A binder for the DUF6455 domain-containing protein of Rhodobacterales faces a mixed surface. The site is largely helical, with leucine, alanine and methionine side chains lying among charged and amide groups. The problem is to cover the nonpolar atoms without leaving their polar neighbours stripped of water and short of partners.

The target sequence is: MTLATSAYTAPLGNPALHFELTRLAAANMGVCMSTAMASGALGVKDHADMITRCRSCPFAQACMEALAEGQVPAECGNRSLLYGLAG

The starting binder, a 126-residue nanobody, is: QVQLVESGGGLVQPGGSLRLSCAASGSSDFIIFSGWYRQAPGKQRELVAHIYYDGEINYADSVKGRFTISRDNAKNTVYLQMNSLKPEDTAVYYCNERYLLLYSKDPGHAEFETSWGQGTQVTVSS

A model of the two together, with the target as the first chain:
Amino acid sequence: MTLATSAYTAPLGNPALHFELTRLAAANMGVCMSTAMASGALGVKDHADMITRCRSCPFAQACMEALAEGQVPAECGNRSLLYGLAG
Amino acid sequence: QVQLVESGGGLVQPGGSLRLSCAASGSSDFIIFSGWYRQAPGKQRELVAHIYYDGEINYADSVKGRFTISRDNAKNTVYLQMNSLKPEDTAVYYCNERYLLLYSKDPGHAEFETSWGQGTQVTVSS
Repeated sequence: MTLATSAYTAPLGNPALHFELTRLAAANMGVCMSTAMASGALGVKDHADMITRCRSCPFAQACMEALAEGQVPAECGNRSLLYGLAG
Repeated sequence: QVQLVESGGGLVQPGGSLRLSCAASGSSDFIIFSGWYRQAPGKQRELVAHIYYDGEINYADSVKGRFTISRDNAKNTVYLQMNSLKPEDTAVYYCNERYLLLYSKDPGHAEFETSWGQGTQVTVSS
């Protein structure tokens, strides 16, 4: 019973970092998130879910390195949604 | 730009202790890590310790158990507590910080910057 709450209480990554990583990944895939939200293509819930998904990702440092080379990592959980928005 | 200023170096006998400080000033982006490196005469600069934004700490094997890195975010200062000093710890000690640049001008690309301090001499001699 010693670890029953750990997954439930696992800390999310730094919000400022992950807002920026999400923005950079979207822009890399040709998506301006503010434009997508204004048009209705990206809803408020989906936007919040994208940020939370990024904050849950254990690969933030590798993601920063991939984005330095103009790549979004294959492991990025937001790839399919962003691909659809770019679409 | 961030300026890093080291202090606390000096001459100490073997077995002694020193505490190095690295004070950061100026505007900054997101700090990925802060750290200490050292360079002895005729040798390459080598990592001593890193402290990452998420609290992860890494030490060089040669200093584990003797040196402790810490960060005081309120003072924007990183410390290296050096205990049980040996002659082989004699070197110039440099602090550095690595940043993720926020709102980079090249959309879709992460940009980084590293700042280095001027160095502070640590001499351990009998």

All structures and binding effects described here are computed, and none has been measured. Residues are numbered sequentially along each chain, not by an antibody convention, and CDR1 to CDR3 are the nanobody's binding loops. Each variant is built from and compared with the baseline, the best design so far. Mutations are always in the binder, and those made together share one outcome.

## Variant 1: Three CDR3 positions

According to the prediction, the Y103F/G108L/F112T variant binds far worse than the baseline. Initially, binder Tyr103 and Gly108 make backbone hydrogen bonds to target Glu20 and Asn28, respectively, while binder Phe112 rests on target Met64 and Ala68. The variant cannot be placed reliably, but leucine may crowd position 108, and threonine offers less nonpolar surface than phenylalanine.

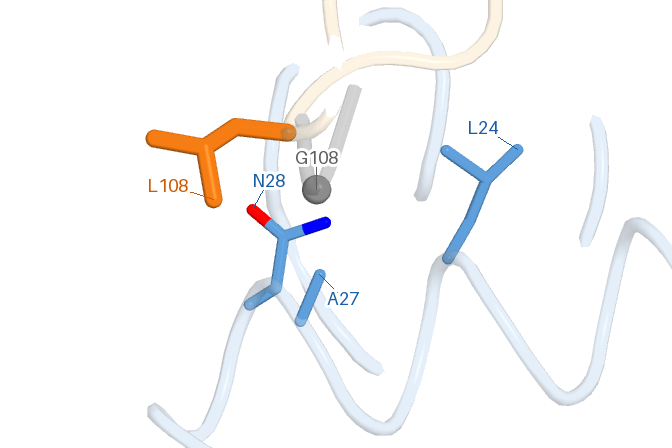
G108L is shown with the old side chain gray, the new one orange, and target Leu24, Ala27 and Asn28 blue. These views use one predicted model apiece and draw its polar contacts as dashes; some don't hold up in repeat predictions, and the text doesn't count them.

## Variant 2: Positions 30, 103 and 104

For F30M/Y103H/S104V, predicted binding moves sharply downward. In the baseline, binder Phe30 lies against target Asn14 and Leu17, and binder Ser104 grazes target Glu20, Arg23 and Leu24. No dependable complex emerges. Exchanging a rigid ring for flexible methionine could loosen the CDR1 contact.

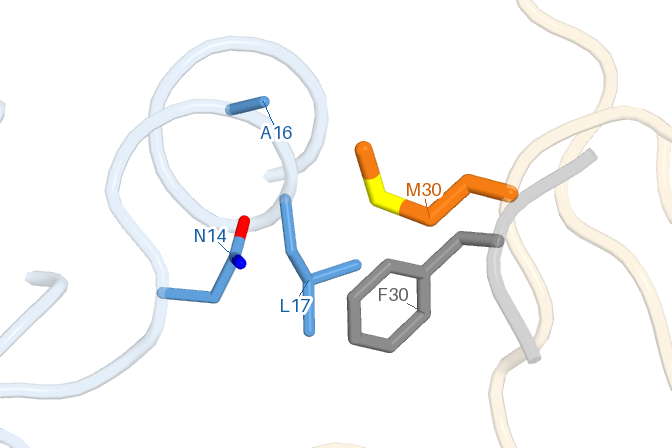
F30M is shown with target Asn14, Ala16 and Leu17.

## Variant 3: Positions 52, 102 and 104

Modelled engagement of the target by Y52H/L102V/S104M wanes greatly. Binder Tyr52 normally meets target Gln61, and binder Leu102 meets target Glu20, showing that polar residues also offer packing surface. Histidine and valine may lack the necessary reach, although their new contacts are uncertain.

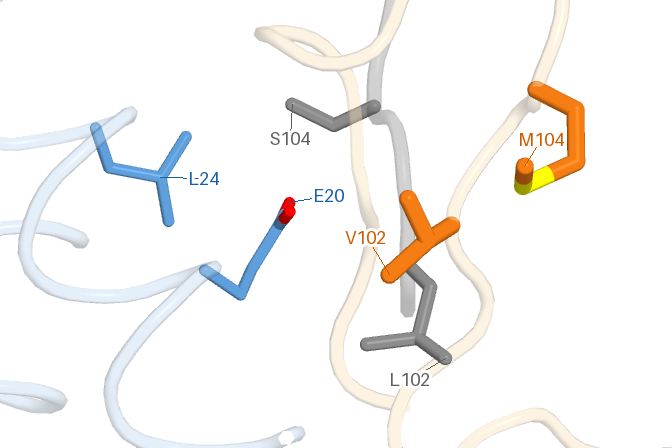
L102V and S104M are overlaid on the baseline pose beside target Glu20 and Leu24.

## Variant 4: Positions 53, 102 and 108

The computed result for Y53G/L102V/G108P is much weaker binding. Glycine deletes the binder ring that covers target Leu17, while proline restricts the binder's backbone where it bonds to target Asn28. Either could be costly, but there is no trustworthy structure to distinguish them.

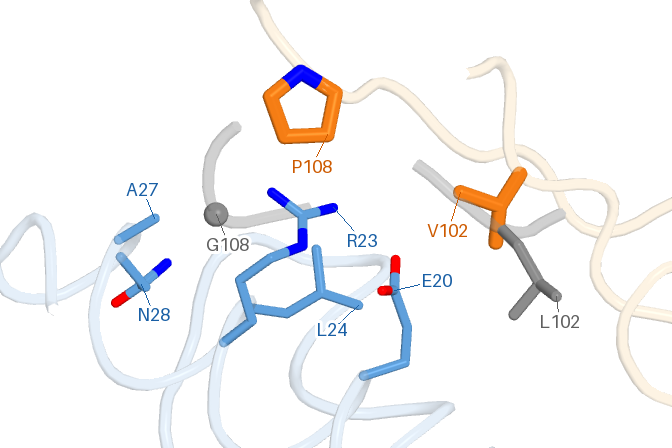
G108P and L102V are overlaid on the baseline pose beside target Glu20, Arg23, Leu24, Ala27 and Asn28.

## Variant 5: Positions 101, 107 and 108

According to the prediction, L101R/P107T/G108H makes the binder far worse at holding the target. Binder Leu101 and Pro107 only brush target Glu20 and Ala27, respectively. The new arrangement is unresolved, but adjacent proline and glycine residues often shape a turn, so replacing both may distort CDR3.

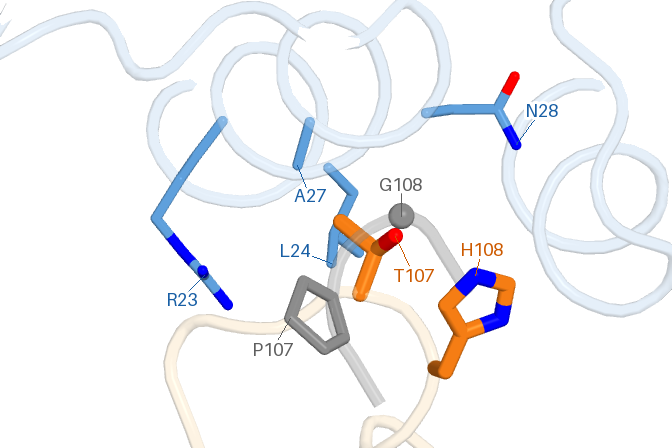
G108H and P107T are overlaid on the baseline pose beside target Arg23, Leu24, Ala27 and Asn28.

## Variant 6: A proline and two charges

The L102P/G108D/H109K variant is predicted to bind far worse than the baseline. The original residues contact target Glu20, Asn28 and Gly70, respectively, and their replacements cannot be located with confidence. Adding proline while removing glycine plausibly changes which shapes the loop can adopt.

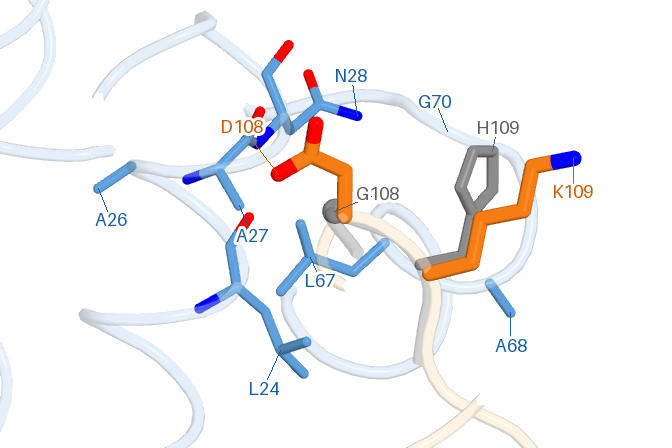
G108D and H109K are overlaid on the baseline pose beside target Leu24, Ala26, Ala27, Asn28, Leu67, Ala68 and Gly70.

## Variant 7: Three aromatic positions

For F30M/Y52N/F112L, the direction of predicted binding is downward. Each loop gives up a ring that lay against the target: at Asn14 and Leu17, at Gln61, and at Met64 and Ala68. Methionine and leucine may retain some hydrophobic packing, but no reliable model confirms this.

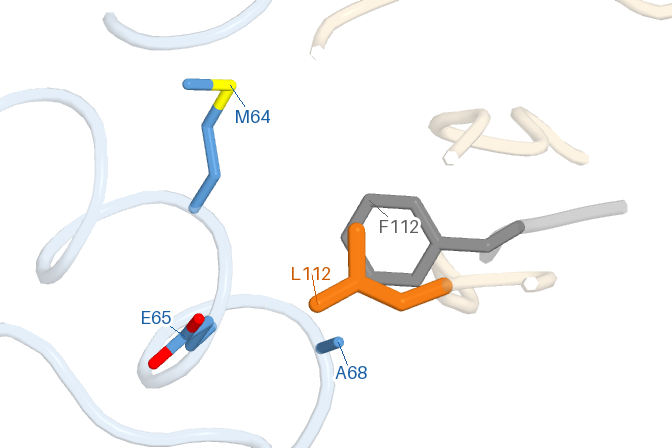
F112L is shown with target Met64, Glu65 and Ala68.

## Variant 8: Two aspartates and a hydroxyl

Predicted engagement by Y103D/K105D/F112Y falls steeply. Binder Lys105 has no persistent contact to lose, and the variant's placement is unclear. Aspartate at binder position 103 could repel target Glu20, while tyrosine at 112 brings a polar hydroxyl toward nonpolar target Met64 and Ala68.

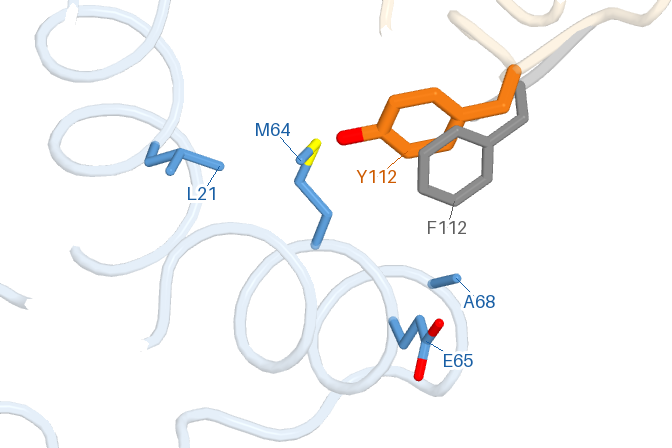
F112Y is overlaid on the baseline pose beside target Leu21, Met64, Glu65 and Ala68.

## Variant 9: A glycine and two basic residues

The computed result for F33G/E56R/H109K is much tighter binding, and this variant becomes the baseline. Where binder His109 touched target Gly70, Lys109 lies against target Ala68 and Glu69. Binder Glu56 had no lasting contact, whereas Arg56 skims target Gln61 and Glu65. Both mutations put positive charge near acidic groups, suggesting better electrostatic matching. Binder position 33 has no steady partner before or after.

Elsewhere, binder Asp29 gains a hydrogen bond to target Asn14 and packing against Ala16. Binder Phe30 trades target Asn14 for Ala16, and binder Tyr103 loses its bond to target Glu20. No single mutation can take the credit, and H109K was also present in variant 6.

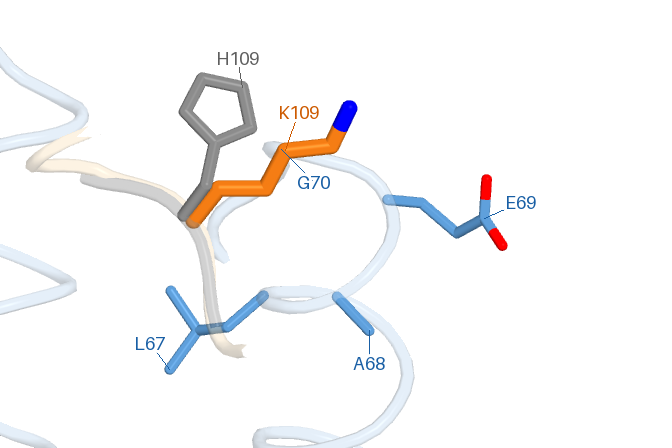
H109K is shown with target Leu67, Ala68, Glu69 and Gly70.

## Variant 10: Positions 52, 103 and 111

According to the prediction, Y52G/Y103D/E111Y makes the binder much worse at holding the target. Of these binder residues, only Tyr52 now has a consistent partner, target Gln61. Losing its ring is a plausible cause, though without a credible pose an effect on CDR3 remains equally open.

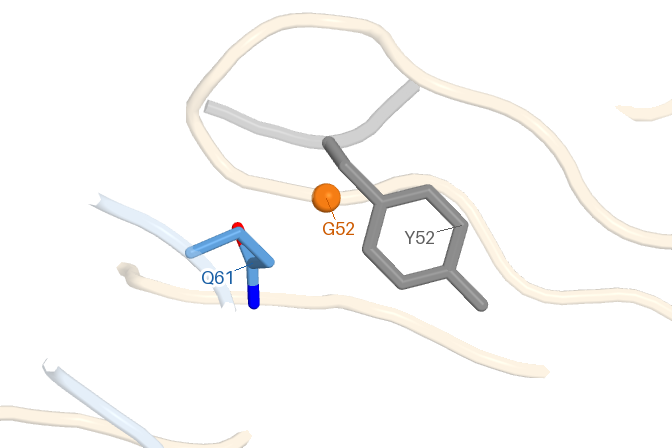
Y52G is shown with target Gln61.

## Variant 11: Tryptophan, proline and valine

The Y53W/L102P/G108V variant is predicted to bind far worse than the baseline. In this baseline, binder Tyr53 nestles among target Leu17, His18, Ala60 and Met64. It hydrogen-bonds to target His18 and the Asn14 backbone, and through its own backbone to target Gln61. Tryptophan is bulkier and lacks the hydroxyl, so it may fit poorly. The variant's geometry is undetermined, and both CDR3 mutations could contribute.

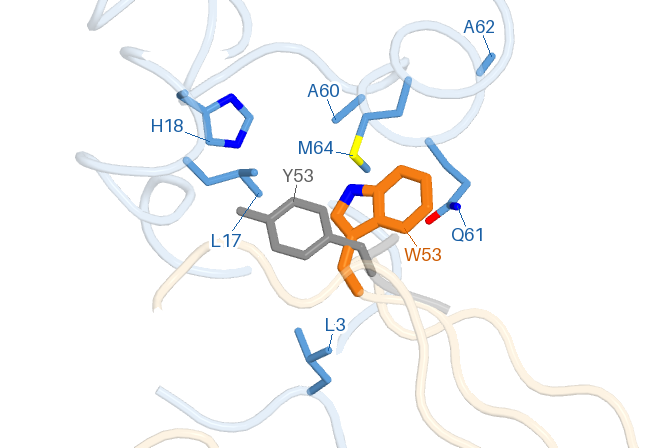
Y53W is overlaid on the baseline pose beside target Leu3, Leu17, His18, Ala60, Gln61, Ala62 and Met64.

## Variant 12: Positions 58, 99 and 111

For N58D/Y99R/E111Y, predicted binding moves upward, and all three mutations join the baseline. None of these positions touches the target consistently before or after, so the contacts do not explain the gain. An indirect effect on loop shape or overall charge is possible.

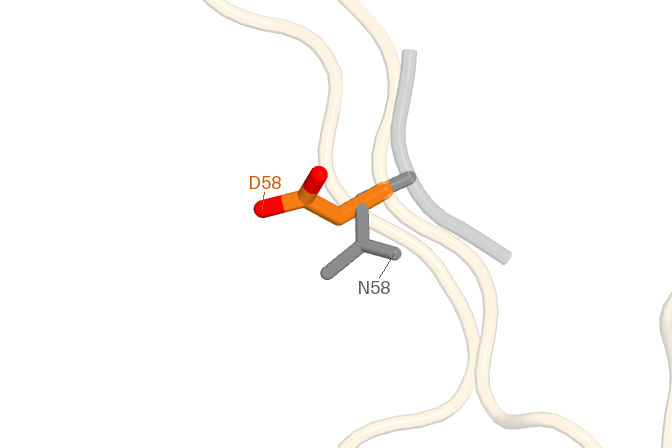
N58D is shown, with no target residue near enough to draw.

## Variant 13: Positions 31, 52 and 108

Modelled engagement by I31T/Y52G/G108D drops greatly. Binder Asp108 forms a salt bridge with target Arg23 and touches Ala27, replacing glycine's bond to target Asn28. Binder Gly52 scarcely reaches target Gln61, and position 31 still lacks a regular partner. Binder Ile32 and Pro107 gain backbone bonds to target Gln61 and Arg23, respectively, but binder Asp29 releases target Asn14. The new polar contacts apparently do not repay what is lost.

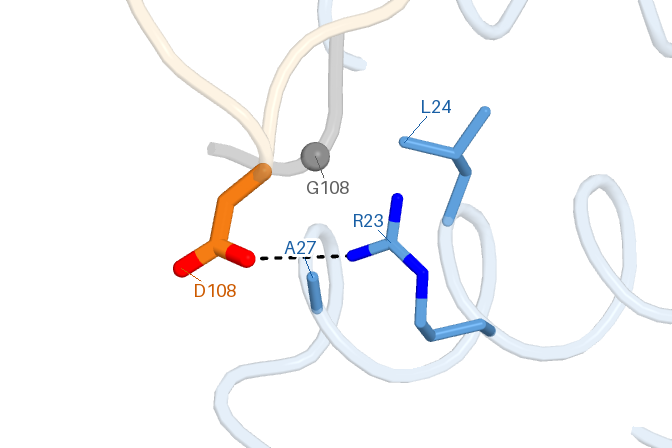
G108D is shown with target Arg23, Leu24 and Ala27, the old binder overlaid on the new pose.

## Variant 14: Positions 30, 53 and 54

The computed result for F30N/Y53D/D54Y is much weaker binding. Binder Phe30 and Tyr53 both cover target Leu17 in the baseline, and binder Asp54 adjoins target Gln61. No convincing complex is obtained, but small polar groups at 30 and 53 would be poor substitutes for rings against a leucine.

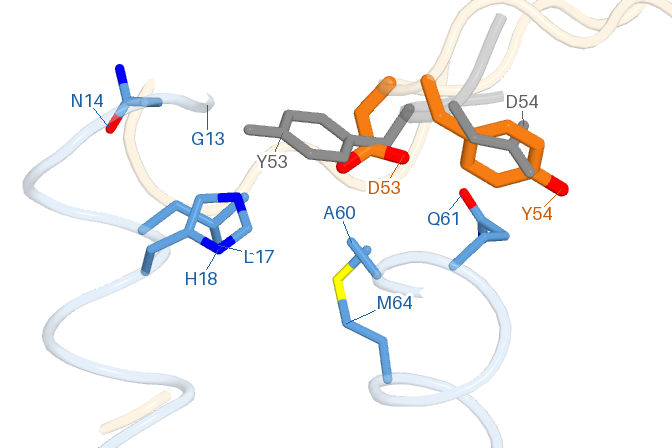
Y53D and D54Y are overlaid on the baseline pose beside target Gly13, Asn14, Leu17, His18, Ala60, Gln61 and Met64.

## Variant 15: Three nonpolar exchanges

According to the prediction, I32V/P107I/F112M makes the binder far worse at holding the target. Binder Ile32 spans target Leu17 and Met64. The shorter valine keeps Met64 and adds a backbone bond to target Gln61, but loses Leu17. Binder Met112 meets target Glu65 and Ala68 instead of Met64 and Ala68, and Ile107 makes only glancing contact. Binder Leu100 also shifts from target Leu17 and Glu20 to Met64 and Ala68. Shape therefore seems to matter even when hydrophobic character is conserved.

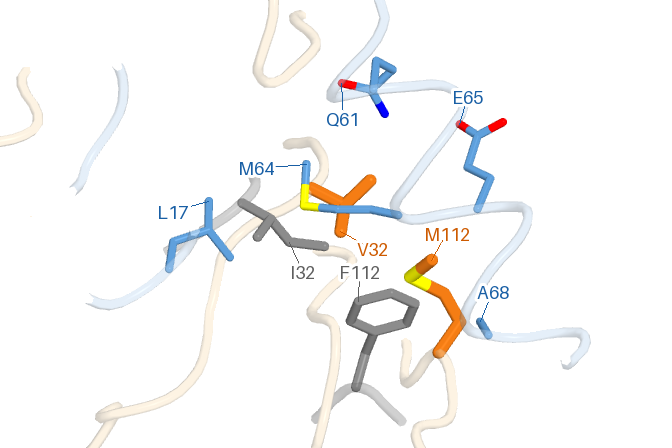
I32V and F112M are shown with target Leu17, Gln61, Met64, Glu65 and Ala68.

## Variant 16: Positions 54, 101 and 112

The D54G/L101V/F112I variant is predicted to bind worse than the baseline. Binder position 54 loses target Gln61, and position 101 loses its faint touch on target Glu20. Binder Ile112, like methionine before it, exchanges target Met64 for Glu65, probably a poorer partner for a hydrocarbon. Binder Asp29 leaves target Asn14 and Ala16, although binder Phe30 and Ala110 pick up target Glu20 and Leu24, respectively.

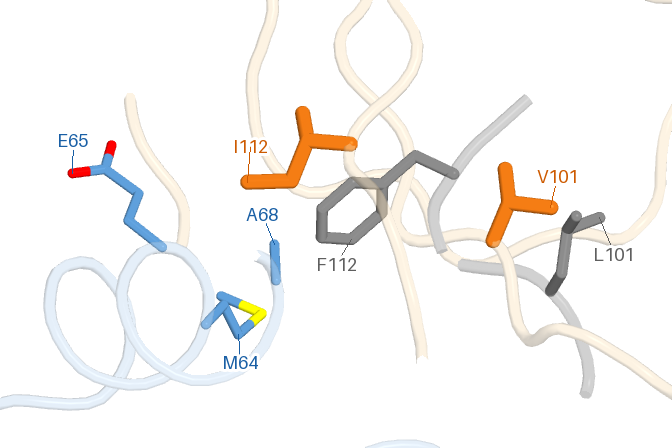
F112I and L101V are shown with target Met64, Glu65 and Ala68.

## Variant 17: Positions 29, 100 and 101

For D29N/L100I/L101S, predicted binding moves steeply downward. Binder Asn29 keeps none of aspartate's contacts with target Asn14 and Ala16. Binder Leu100 sits against target Leu17, Glu20 and Leu24, whereas isoleucine merely grazes Leu17 and Leu21. Binder Ser101 has no stable contact. The mutations at 29 and 100 preserve size, which suggests that charge or branching matters here.

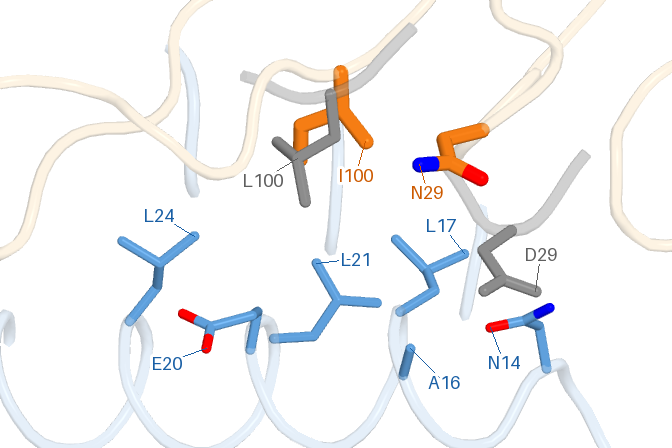
L100I and D29N are shown with target Asn14, Ala16, Leu17, Glu20, Leu21 and Leu24.

## Variant 18: Moving hydroxyl groups

Predicted engagement by Y52F/G108S/F112Y declines sharply. The binder loses a hydroxyl from the ring beside target Gln61 and gains hydroxyls at the positions facing target Asn28 and Met64. The new contacts cannot be assigned. Reduced backbone freedom at 108 or an unpartnered hydroxyl at 112 would be consistent with earlier variants.

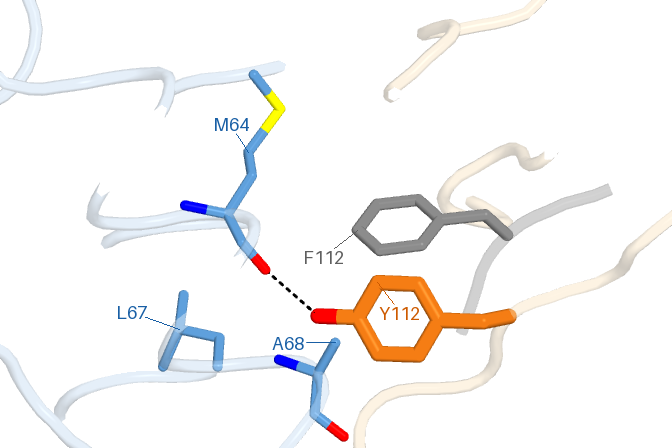
F112Y is shown with target Met64, Leu67 and Ala68.

## What the site asks of a binder

The best design is variant 12, which carries F33G/E56R/N58D/Y99R/H109K/E111Y. It is predicted to bind far better than the starting nanobody, with moderate confidence in the modelled interface.

Its sequence is: QVQLVESGGGLVQPGGSLRLSCAASGSSDFIIGSGWYRQAPGKQRELVAHIYYDGRIDYADSVKGRFTISRDNAKNTVYLQMNSLKPEDTAVYYCNERRLLLYSKDPGKAYFETSWGQGTQVTVSS

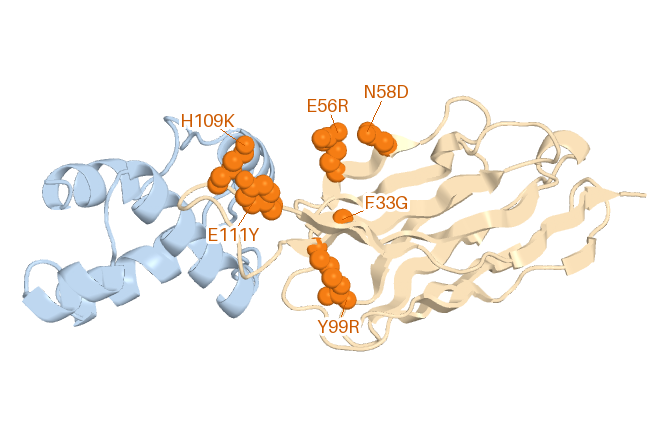
The final complex is shown with the target pale blue, the binder pale orange, and side chains that differ from the start as orange spheres.

The predictions favor closely fitted nonpolar cover for target Leu17 and Met64. On the binder, this means aromatic Phe30 and Phe112, Ile32 spanning both target residues, and Tyr53 combining packing with hydrogen bonds. Binder Leu100 and Leu102 extend the cover to target Glu20, while binder Tyr52 and Asp54 meet target Gln61.

Around this core, the favored design keeps hydrogen bonds from binder Asp29 to target Asn14, and from the backbones of binder Gly108 and Ala110 to target Asn28 and Leu67. Basic residues at binder positions 56 and 109 appear to suit the acidic edge around target Glu65 and Glu69.

The predictions argue against adding a side chain at binder position 108, replacing the rings at 30, 52, 53 or 112, or shortening or reshaping the aliphatic residues at 32, 100 and 102. Because every mutation comes with companions, these preferences remain inferences, best supported where different replacements accompany the same direction of change, as at Tyr52, Gly108 and Phe112.